The target is a transcriptional regulator, or possibly one domain of it: MYLCISGFLRGVNVDDSLKFDLDLKESYNSRILQLLGHRSLNAMAEGEWLLTKEQVIEISKIIGESLPTDLDLFIGVLA

The binder is an antibody Fv, which starts as: VH: QVQLVQSGAEVKKPGASVKVSCKAFGYTKGYRVNHWVRQAPGQGLEWVGWIYTHKDNTNYAQKFQGRVTMTRDTSISTAYMELSRLRSDDTAVYYCARNKVNLPGYFIWGQGTMVTVSS VL: DIQMTQSPSSVSASVGDRVTIACRASESISNSLNWYQQRPGKAPQLLIYAADNLESGVPSRFSGSGSGTDFTLTINSLQPEDFATYYCQQSSDEPWTFGGGTKLEIK

Structure prediction before any mutation:
Amino acid sequence: MYLCISGFLRGVNVDDSLKFDLDLKESYNSRILQLLGHRSLNAMAEGEWLLTKEQVIEISKIIGESLPTDLDLFIGVLA
Amino acid sequence: QVQLVQSGAEVKKPGASVKVSCKAFGYTKGYRVNHWVRQAPGQGLEWVGWIYTHKDNTNYAQKFQGRVTMTRDTSISTAYMELSRLRSDDTAVYYCARNKVNLPGYFIWGQGTMVTVSS
Amino acid sequence: DIQMTQSPSSVSASVGDRVTIACRASESISNSLNWYQQRPGKAPQLLIYAADNLESGVPSRFSGSGSGTDFTLTINSLQPEDFATYYCQQSSDEPWTFGGGTKLEIK
Repeated sequence: MYLCISGFLRGVNVDDSLKFDLDLKESYNSRILQLLGHRSLNAMAEGEWLLTKEQVIEISKIIGESLPTDLDLFIGVLA
Repeated sequence: QVQLVQSGAEVKKPGASVKVSCKAFGYTKGYRVNHWVRQAPGQGLEWVGWIYTHKDNTNYAQKFQGRVTMTRDTSISTAYMELSRLRSDDTAVYYCARNKVNLPGYFIWGQGTMVTVSS
Repeated sequence: DIQMTQSPSSVSASVGDRVTIACRASESISNSLNWYQQRPGKAPQLLIYAADNLESGVPSRFSGSGSGTDFTLTINSLQPEDFATYYCQQSSDEPWTFGGGTKLEIK
């Protein structure tokens, strides 16, 4: 199982197409799971989760990559 | 808020296929996973599977593996379910439902699509 | 798969009655249980999510309780519009499964 971050434009009346898509290495799973406060990866896999600004900053540090700050970012679990 | 509108009723013969559509209106970003649930006449609710609205990732209930295909067209905010090799016991109302972000199992439902399979 | 058992399968009641519907999971689902109301010919409507959280716009005569394997939906002071079928649904493990339903009929 691995994590995926999906980015969309903010607001209710804008284009809802996918603007950002990043699949994360499995090596980041445990650190990101702990950061987000999910009890297990299987529990996290049952949903799609909106990231806060603080969480985006911390994930960016963990993975060593810039993440968009002008989008709504969601994280989910893929098989 | 989100509203889901499904395609109209279908009558099919055994062995045929059916493709049901589900178009979303409103704030669709808060509802990222499209589920399909069916209900045979006078029976309970049965989960068929789900598809992400933004990726090709799917998950099908084992009962439907090999007969169901879920797809989407993000340009028109529409999800599809195709069920092949239809049998009379596939006669049911097929609902699409979208899951609210952060709340697993919190569904917003479409109106349902009646699929009748008869010889 | 997690099996959800509802009881009773049907109940006859009068306006003003208190009705209790039980739902049991075959294994622990923590609080990952939702309750739906379905009126004849209509799609299900969410009543309660995460075991005991009342959905916005749902009357306060509805309440949910329980955790683990045993859950209850209670309707206090039954109203004419409450005659419907009620389903529990677990969202702990895929496939997400529903109880068999409880049909609430007017006496």

The site combines hydrophobic strand residues (F8, F74, L78) with an acidic stretch around E46 and E48, plus the basic R39. Binder residues carry H: or L: for the heavy or light chain, target residues have no prefix, and numbering is sequential along each chain. All structures and binding outcomes here are computed, not measured in a lab.

## H:Y52K and L:S92D

H:Y52 rests against L78, while L:S92 grazes R39 and E46. Is predicted binding better after H:Y52K and L:S92D? Far better, yes, and this variant becomes the incumbent, the design that further changes build on.

H:K52 keeps the L78 contact, forms a salt bridge with E48 and hydrogen-bonds to the V77 backbone. L:D92 pairs with R39. Complementary charges probably help, though neither change is tested alone.

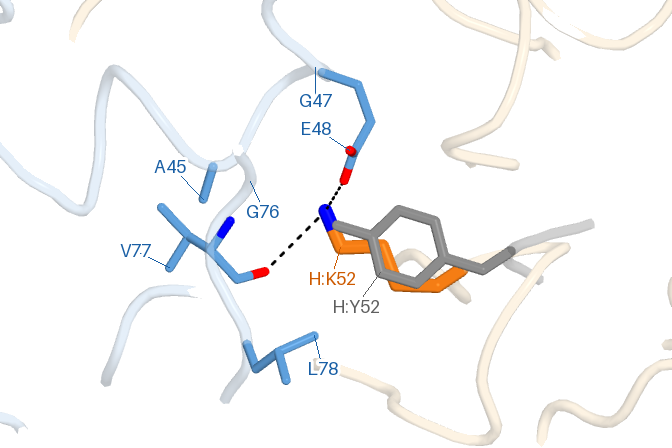
H:Y52K near E48, V77 and L78, with the old side chain gray, the new one orange and target residues blue. Throughout, dashed lines are the polar contacts of just the one model drawn; some don't hold up in repeat predictions, and the text doesn't count them.

## H:K29R and L:W96Y

H:K29 hydrogen-bonds to the L9 backbone, and L:W96 lies against A45 and E46. Do H:K29R and L:W96Y weaken or strengthen the modelled association? They weaken it.

H:R29 reaches D72 and the G11 backbone, and L:Y96 bonds to the E46 backbone. But the binder shifts and H:H35 loses its own bond to that backbone, which may outweigh the gains.

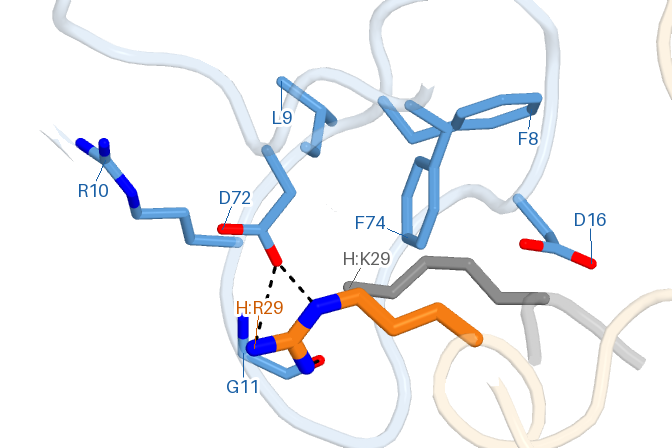
H:K29R with L9, G11 and D72.

## H:V33H and H:N57K

H:V33 sits against E46 and G47; H:N57 touches L78 and hydrogen-bonds to the A79 backbone. Would ordering H:V33H with H:N57K give you a better binder? No, a worse one is predicted.

Both new side chains only skim the target, and the pose moves. Larger residues may fit these spots poorly.

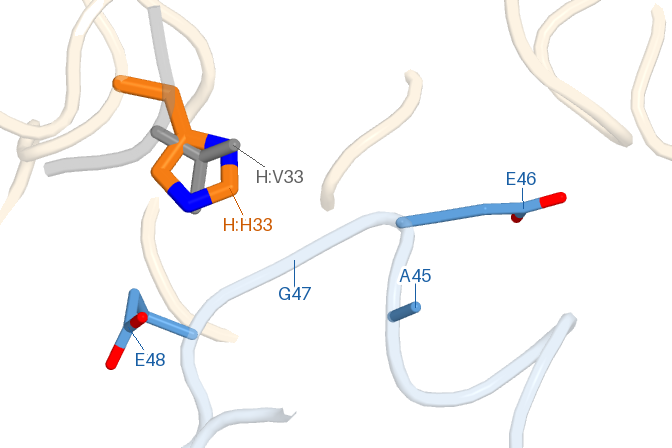
H:V33H beside E46, G47 and E48.

## H:W50L

H:W50 covers A45, L78 and A79. Would H:W50L be expected to raise or lower binding? Lower it, most likely by a lot.

Leucine makes no lasting contact, and the binder repositions. The broad tryptophan ring apparently supports the interface across a gap that leucine cannot span.

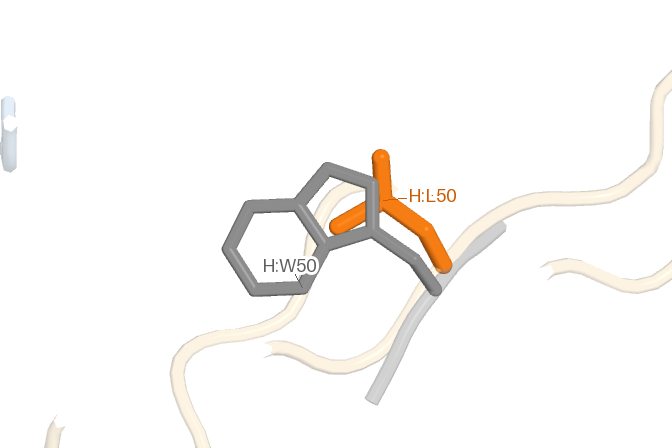
H:W50L, with the old binder laid onto the new pose and no target residue close enough to draw.

## H:N57W

Does H:N57W, replacing the asparagine that holds L78 and A79, make this a weaker binder? Yes, weaker in the prediction.

Tryptophan spreads over V77, L78 and A79, but the A79 hydrogen bond disappears, as does the hold of H:H35 on E46. Extra surface seems not to repay those losses.

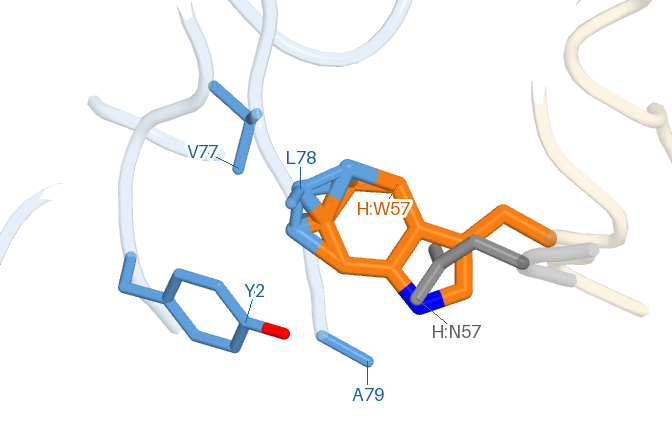
H:N57W alongside V77, L78 and A79.

## H:H35R and H:K52Y

H:H35 bonds to the E46 backbone, and H:K52 engages E48, V77 and L78. Would swapping in H:H35R and H:K52Y improve our hit? No, it is a large predicted setback.

In a shifted pose, H:R35 just brushes A45 and H:Y52 retains only L78. Giving up polar anchors on the acidic stretch is the likely cost.

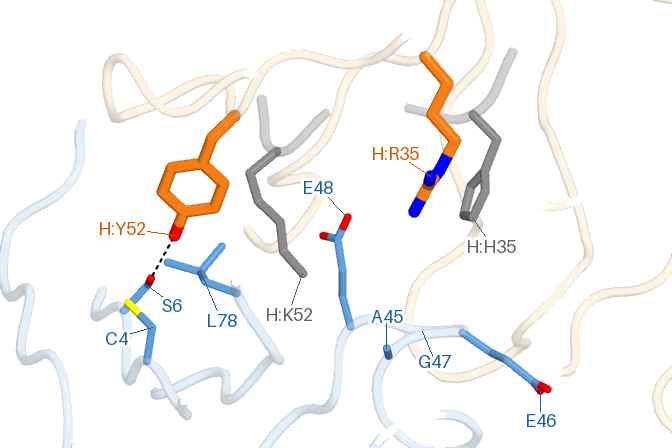
H:K52Y and H:H35R around A45, E46, E48 and L78.

## H:V33K and H:H54T

H:V33 contacts E46 and G47, and H:H54 leans on F8. Is computed binding better after H:V33K and H:H54T? No, it's worse.

H:T54 still meets F8, but H:K33 finds no stable partner and the binder moves. A positive charge near acidic residues probably helps only when the geometry lets them pair.

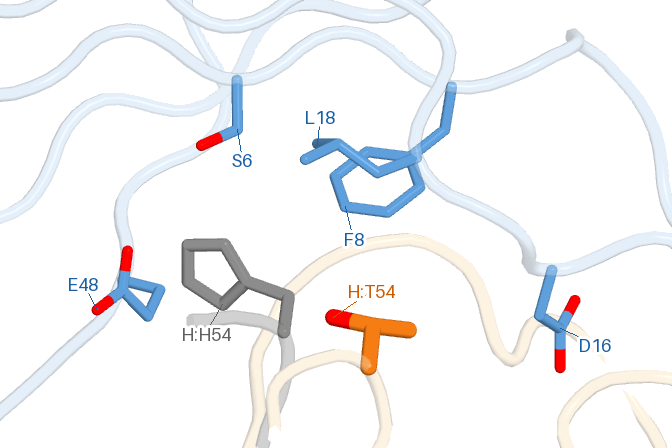
H:H54T near S6, F8 and E48.

## H:N57F and H:N102T

H:N57 holds L78 and A79. H:N102 touches W49 and L50 and bonds to the E48 and L50 backbones. Do H:N57F and H:N102T weaken or strengthen the predicted association? They weaken it sharply.

The binder cannot be placed reliably, so its new contacts are unknown. Lost hydrogen bonds from either asparagine could be responsible.

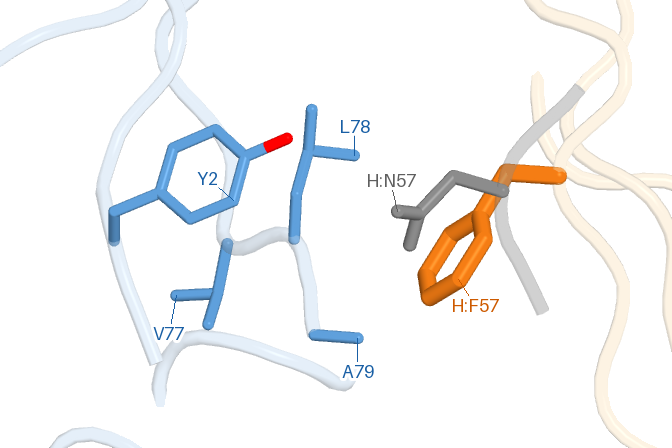
H:N57F with V77, L78 and A79.

## H:K29I and L:W96Y

H:K29 bonds to the L9 backbone, while L:W96 meets A45 and E46. Would ordering H:K29I with L:W96Y get you a better binder? Yes, by prediction, and this variant becomes the incumbent.

H:I29 nestles against F8, D16 and F74, and L:Y96 bonds to the N42 and E46 backbones. The earlier H:K29R variant also carries L:W96Y, so isoleucine outperforms arginine here, plausibly because it suits the aromatic patch. The tyrosine's own contribution is unresolved.

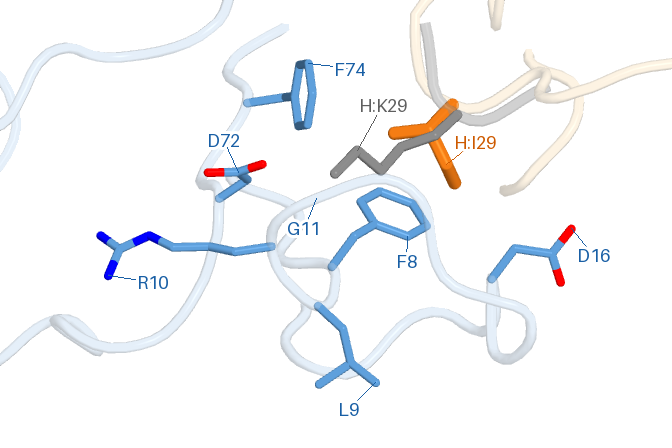
H:K29I among F8, D16 and F74.

## H:N57L

H:N57 still contacts L78 and the A79 backbone. Relative to the incumbent, would H:N57L be expected to raise or lower binding? Lower it, and greatly.

Leucine keeps L78, but its side chain cannot hydrogen-bond to A79. Since the two residues are similar in size, the asparagine's amide looks like the important feature.

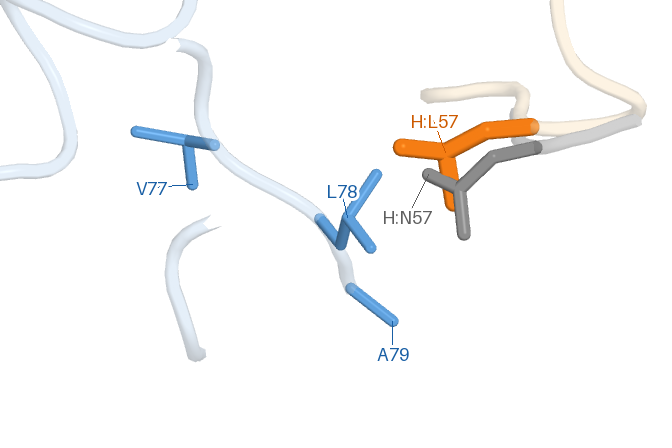
H:N57L beside V77, L78 and A79.

## H:I29K and H:K52Y

H:I29 touches F8, D16 and F74, and H:K52 bonds to E48 and V77. Does reverting both, with H:I29K and H:K52Y, make a weaker binder? Yes, predicted binding is far weaker.

No dependable pose emerges. Removing hydrophobic packing and a salt bridge together is a plausible cause.

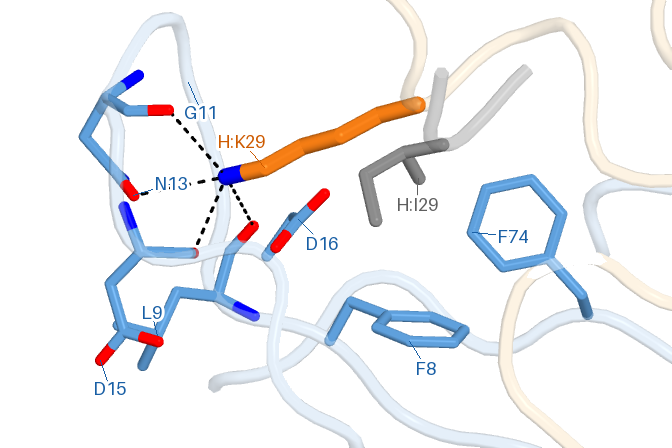
H:I29K near F8, L9, D16 and F74.

## H:N57L and H:P104Y

H:N57 engages L78 and A79, whereas H:P104 hardly reaches E46. Would trading the incumbent for the H:N57L and H:P104Y variant improve our hit? No, it is a modelled setback.

H:L57 again lacks the A79 bond, while H:Y104 settles against A43, E46 and W49. The drop is milder than with H:N57L alone, so the tyrosine may recover some ground.

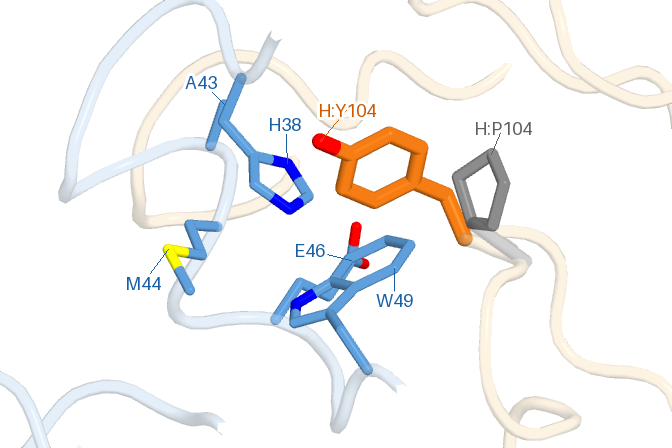
H:P104Y with A43, E46 and W49.

## H:K55R and H:L103F

H:K55 touches C4 and L78 and forms salt bridges with D21 and D23; H:L103 grazes W49. Is predicted binding better after H:K55R and H:L103F? No, it's worse.

H:R55 keeps the packing but loses the aspartates, and H:F103 finds no steady contact. The bond from H:N57 to A79 also goes. Despite having the same charge, arginine may be the wrong shape here.

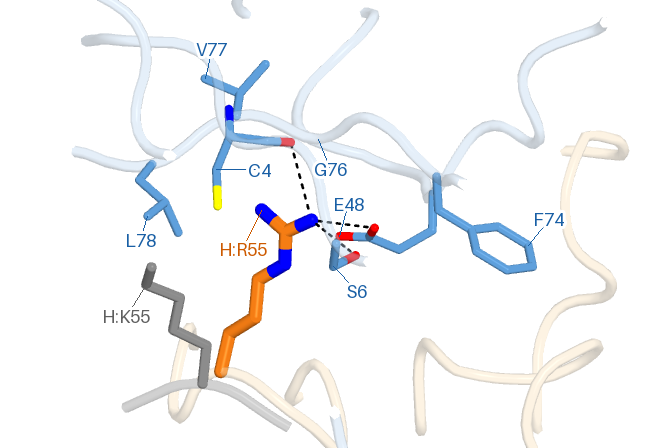
H:K55R near C4, S6 and L78.

## H:K52Y and H:K100L

H:K52 bonds to E48 and V77, while H:K100 has no regular target partner. Do H:K52Y and H:K100L weaken or strengthen the computed association? They weaken it greatly.

H:Y52 lies against E48 but cannot complement its charge. That probably explains the drop, although H:L100, also off the target, could act indirectly.

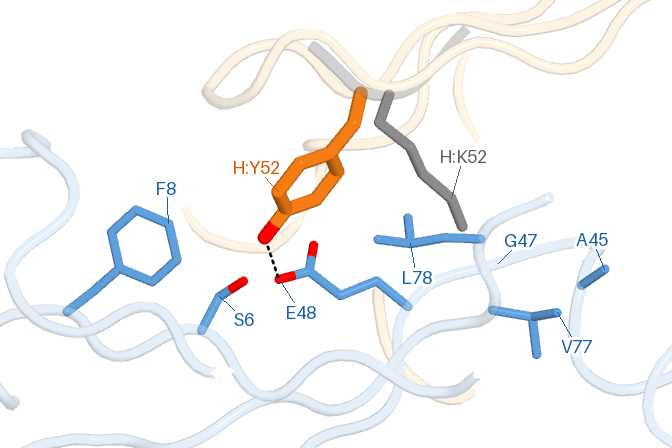
H:K52Y beside E48, V77 and L78.

## H:V33T and H:K52Y

H:V33 rests on E46 and G47, and H:K52 holds E48 and V77. Would ordering H:V33T with H:K52Y give you a better binder? No, expect a far worse one.

The H:T33 backbone bonds to E48 and H:Y52 bonds to S6. These neutral hydrogen bonds seem a poor substitute for the lysine's salt bridge.

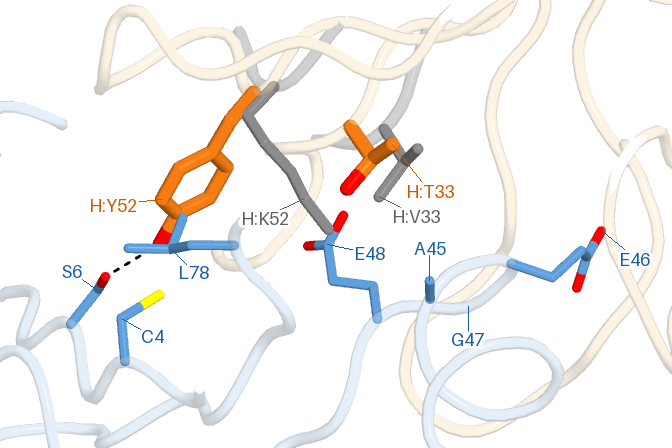
H:K52Y and H:V33T around S6, E46, G47 and E48.

## H:T58A

H:T58 only brushes A79. Would H:T58A be expected to raise or lower binding? Raise it, most likely by a wide margin, making this variant the incumbent.

Alanine is just as marginal a contact. Elsewhere, H:W50 gains L78 and L:E94 takes over packing against N42 from L:D93, while H:N102 loses some packing. These rearrangements do not explain so large a gain.

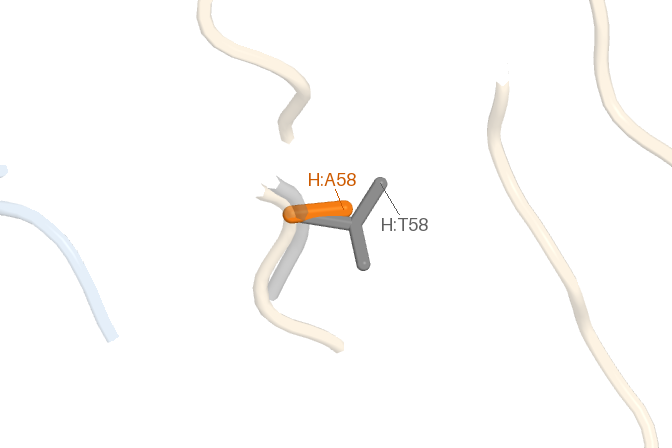
H:T58A, with no target residue near enough to draw.

## What this target wants

The best design carries H:K29I, H:Y52K, H:T58A, L:S92D and L:W96Y, and is predicted to bind far better than the start: VH: QVQLVQSGAEVKKPGASVKVSCKAFGYTIGYRVNHWVRQAPGQGLEWVGWIKTHKDNANYAQKFQGRVTMTRDTSISTAYMELSRLRSDDTAVYYCARNKVNLPGYFIWGQGTMVTVSS VL: DIQMTQSPSSVSASVGDRVTIACRASESISNSLNWYQQRPGKAPQLLIYAADNLESGVPSRFSGSGSGTDFTLTINSLQPEDFATYYCQQSDDEPYTFGGGTKLEIK

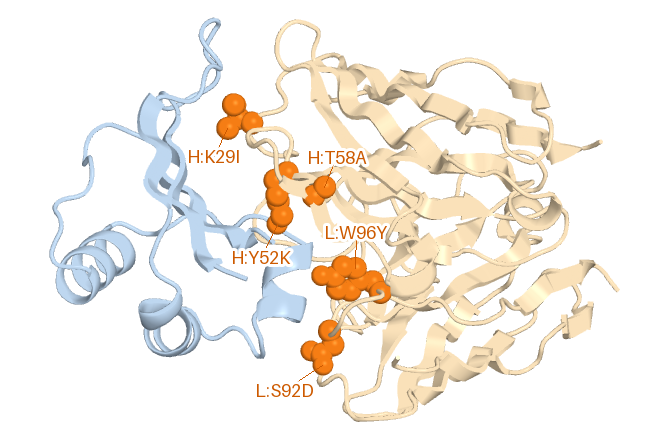
The whole final complex, with the target pale blue, the binder pale orange and side chains that differ from the start as orange spheres.

The predictions favor well-placed charges: H:K52 at E48, H:K55 at D21 and D23, and L:D92 at R39. They also favor hydrophobic side chains that fit, with H:I29 on F8 and F74, the broad H:W50 on A45 and L78, and a compact H:V33 by G47. Polar side chains at H:H35, H:N57, H:N102 and L:Y96 hydrogen-bond to the target's backbone. Alanine is preferred to threonine at H:58, for unclear reasons.

They argue most directly against shrinking H:W50 or exchanging the amide of H:N57 for a hydrophobic group. Tyrosine at H:52 and larger residues at H:33 also look best avoided, though those changes always come paired with another.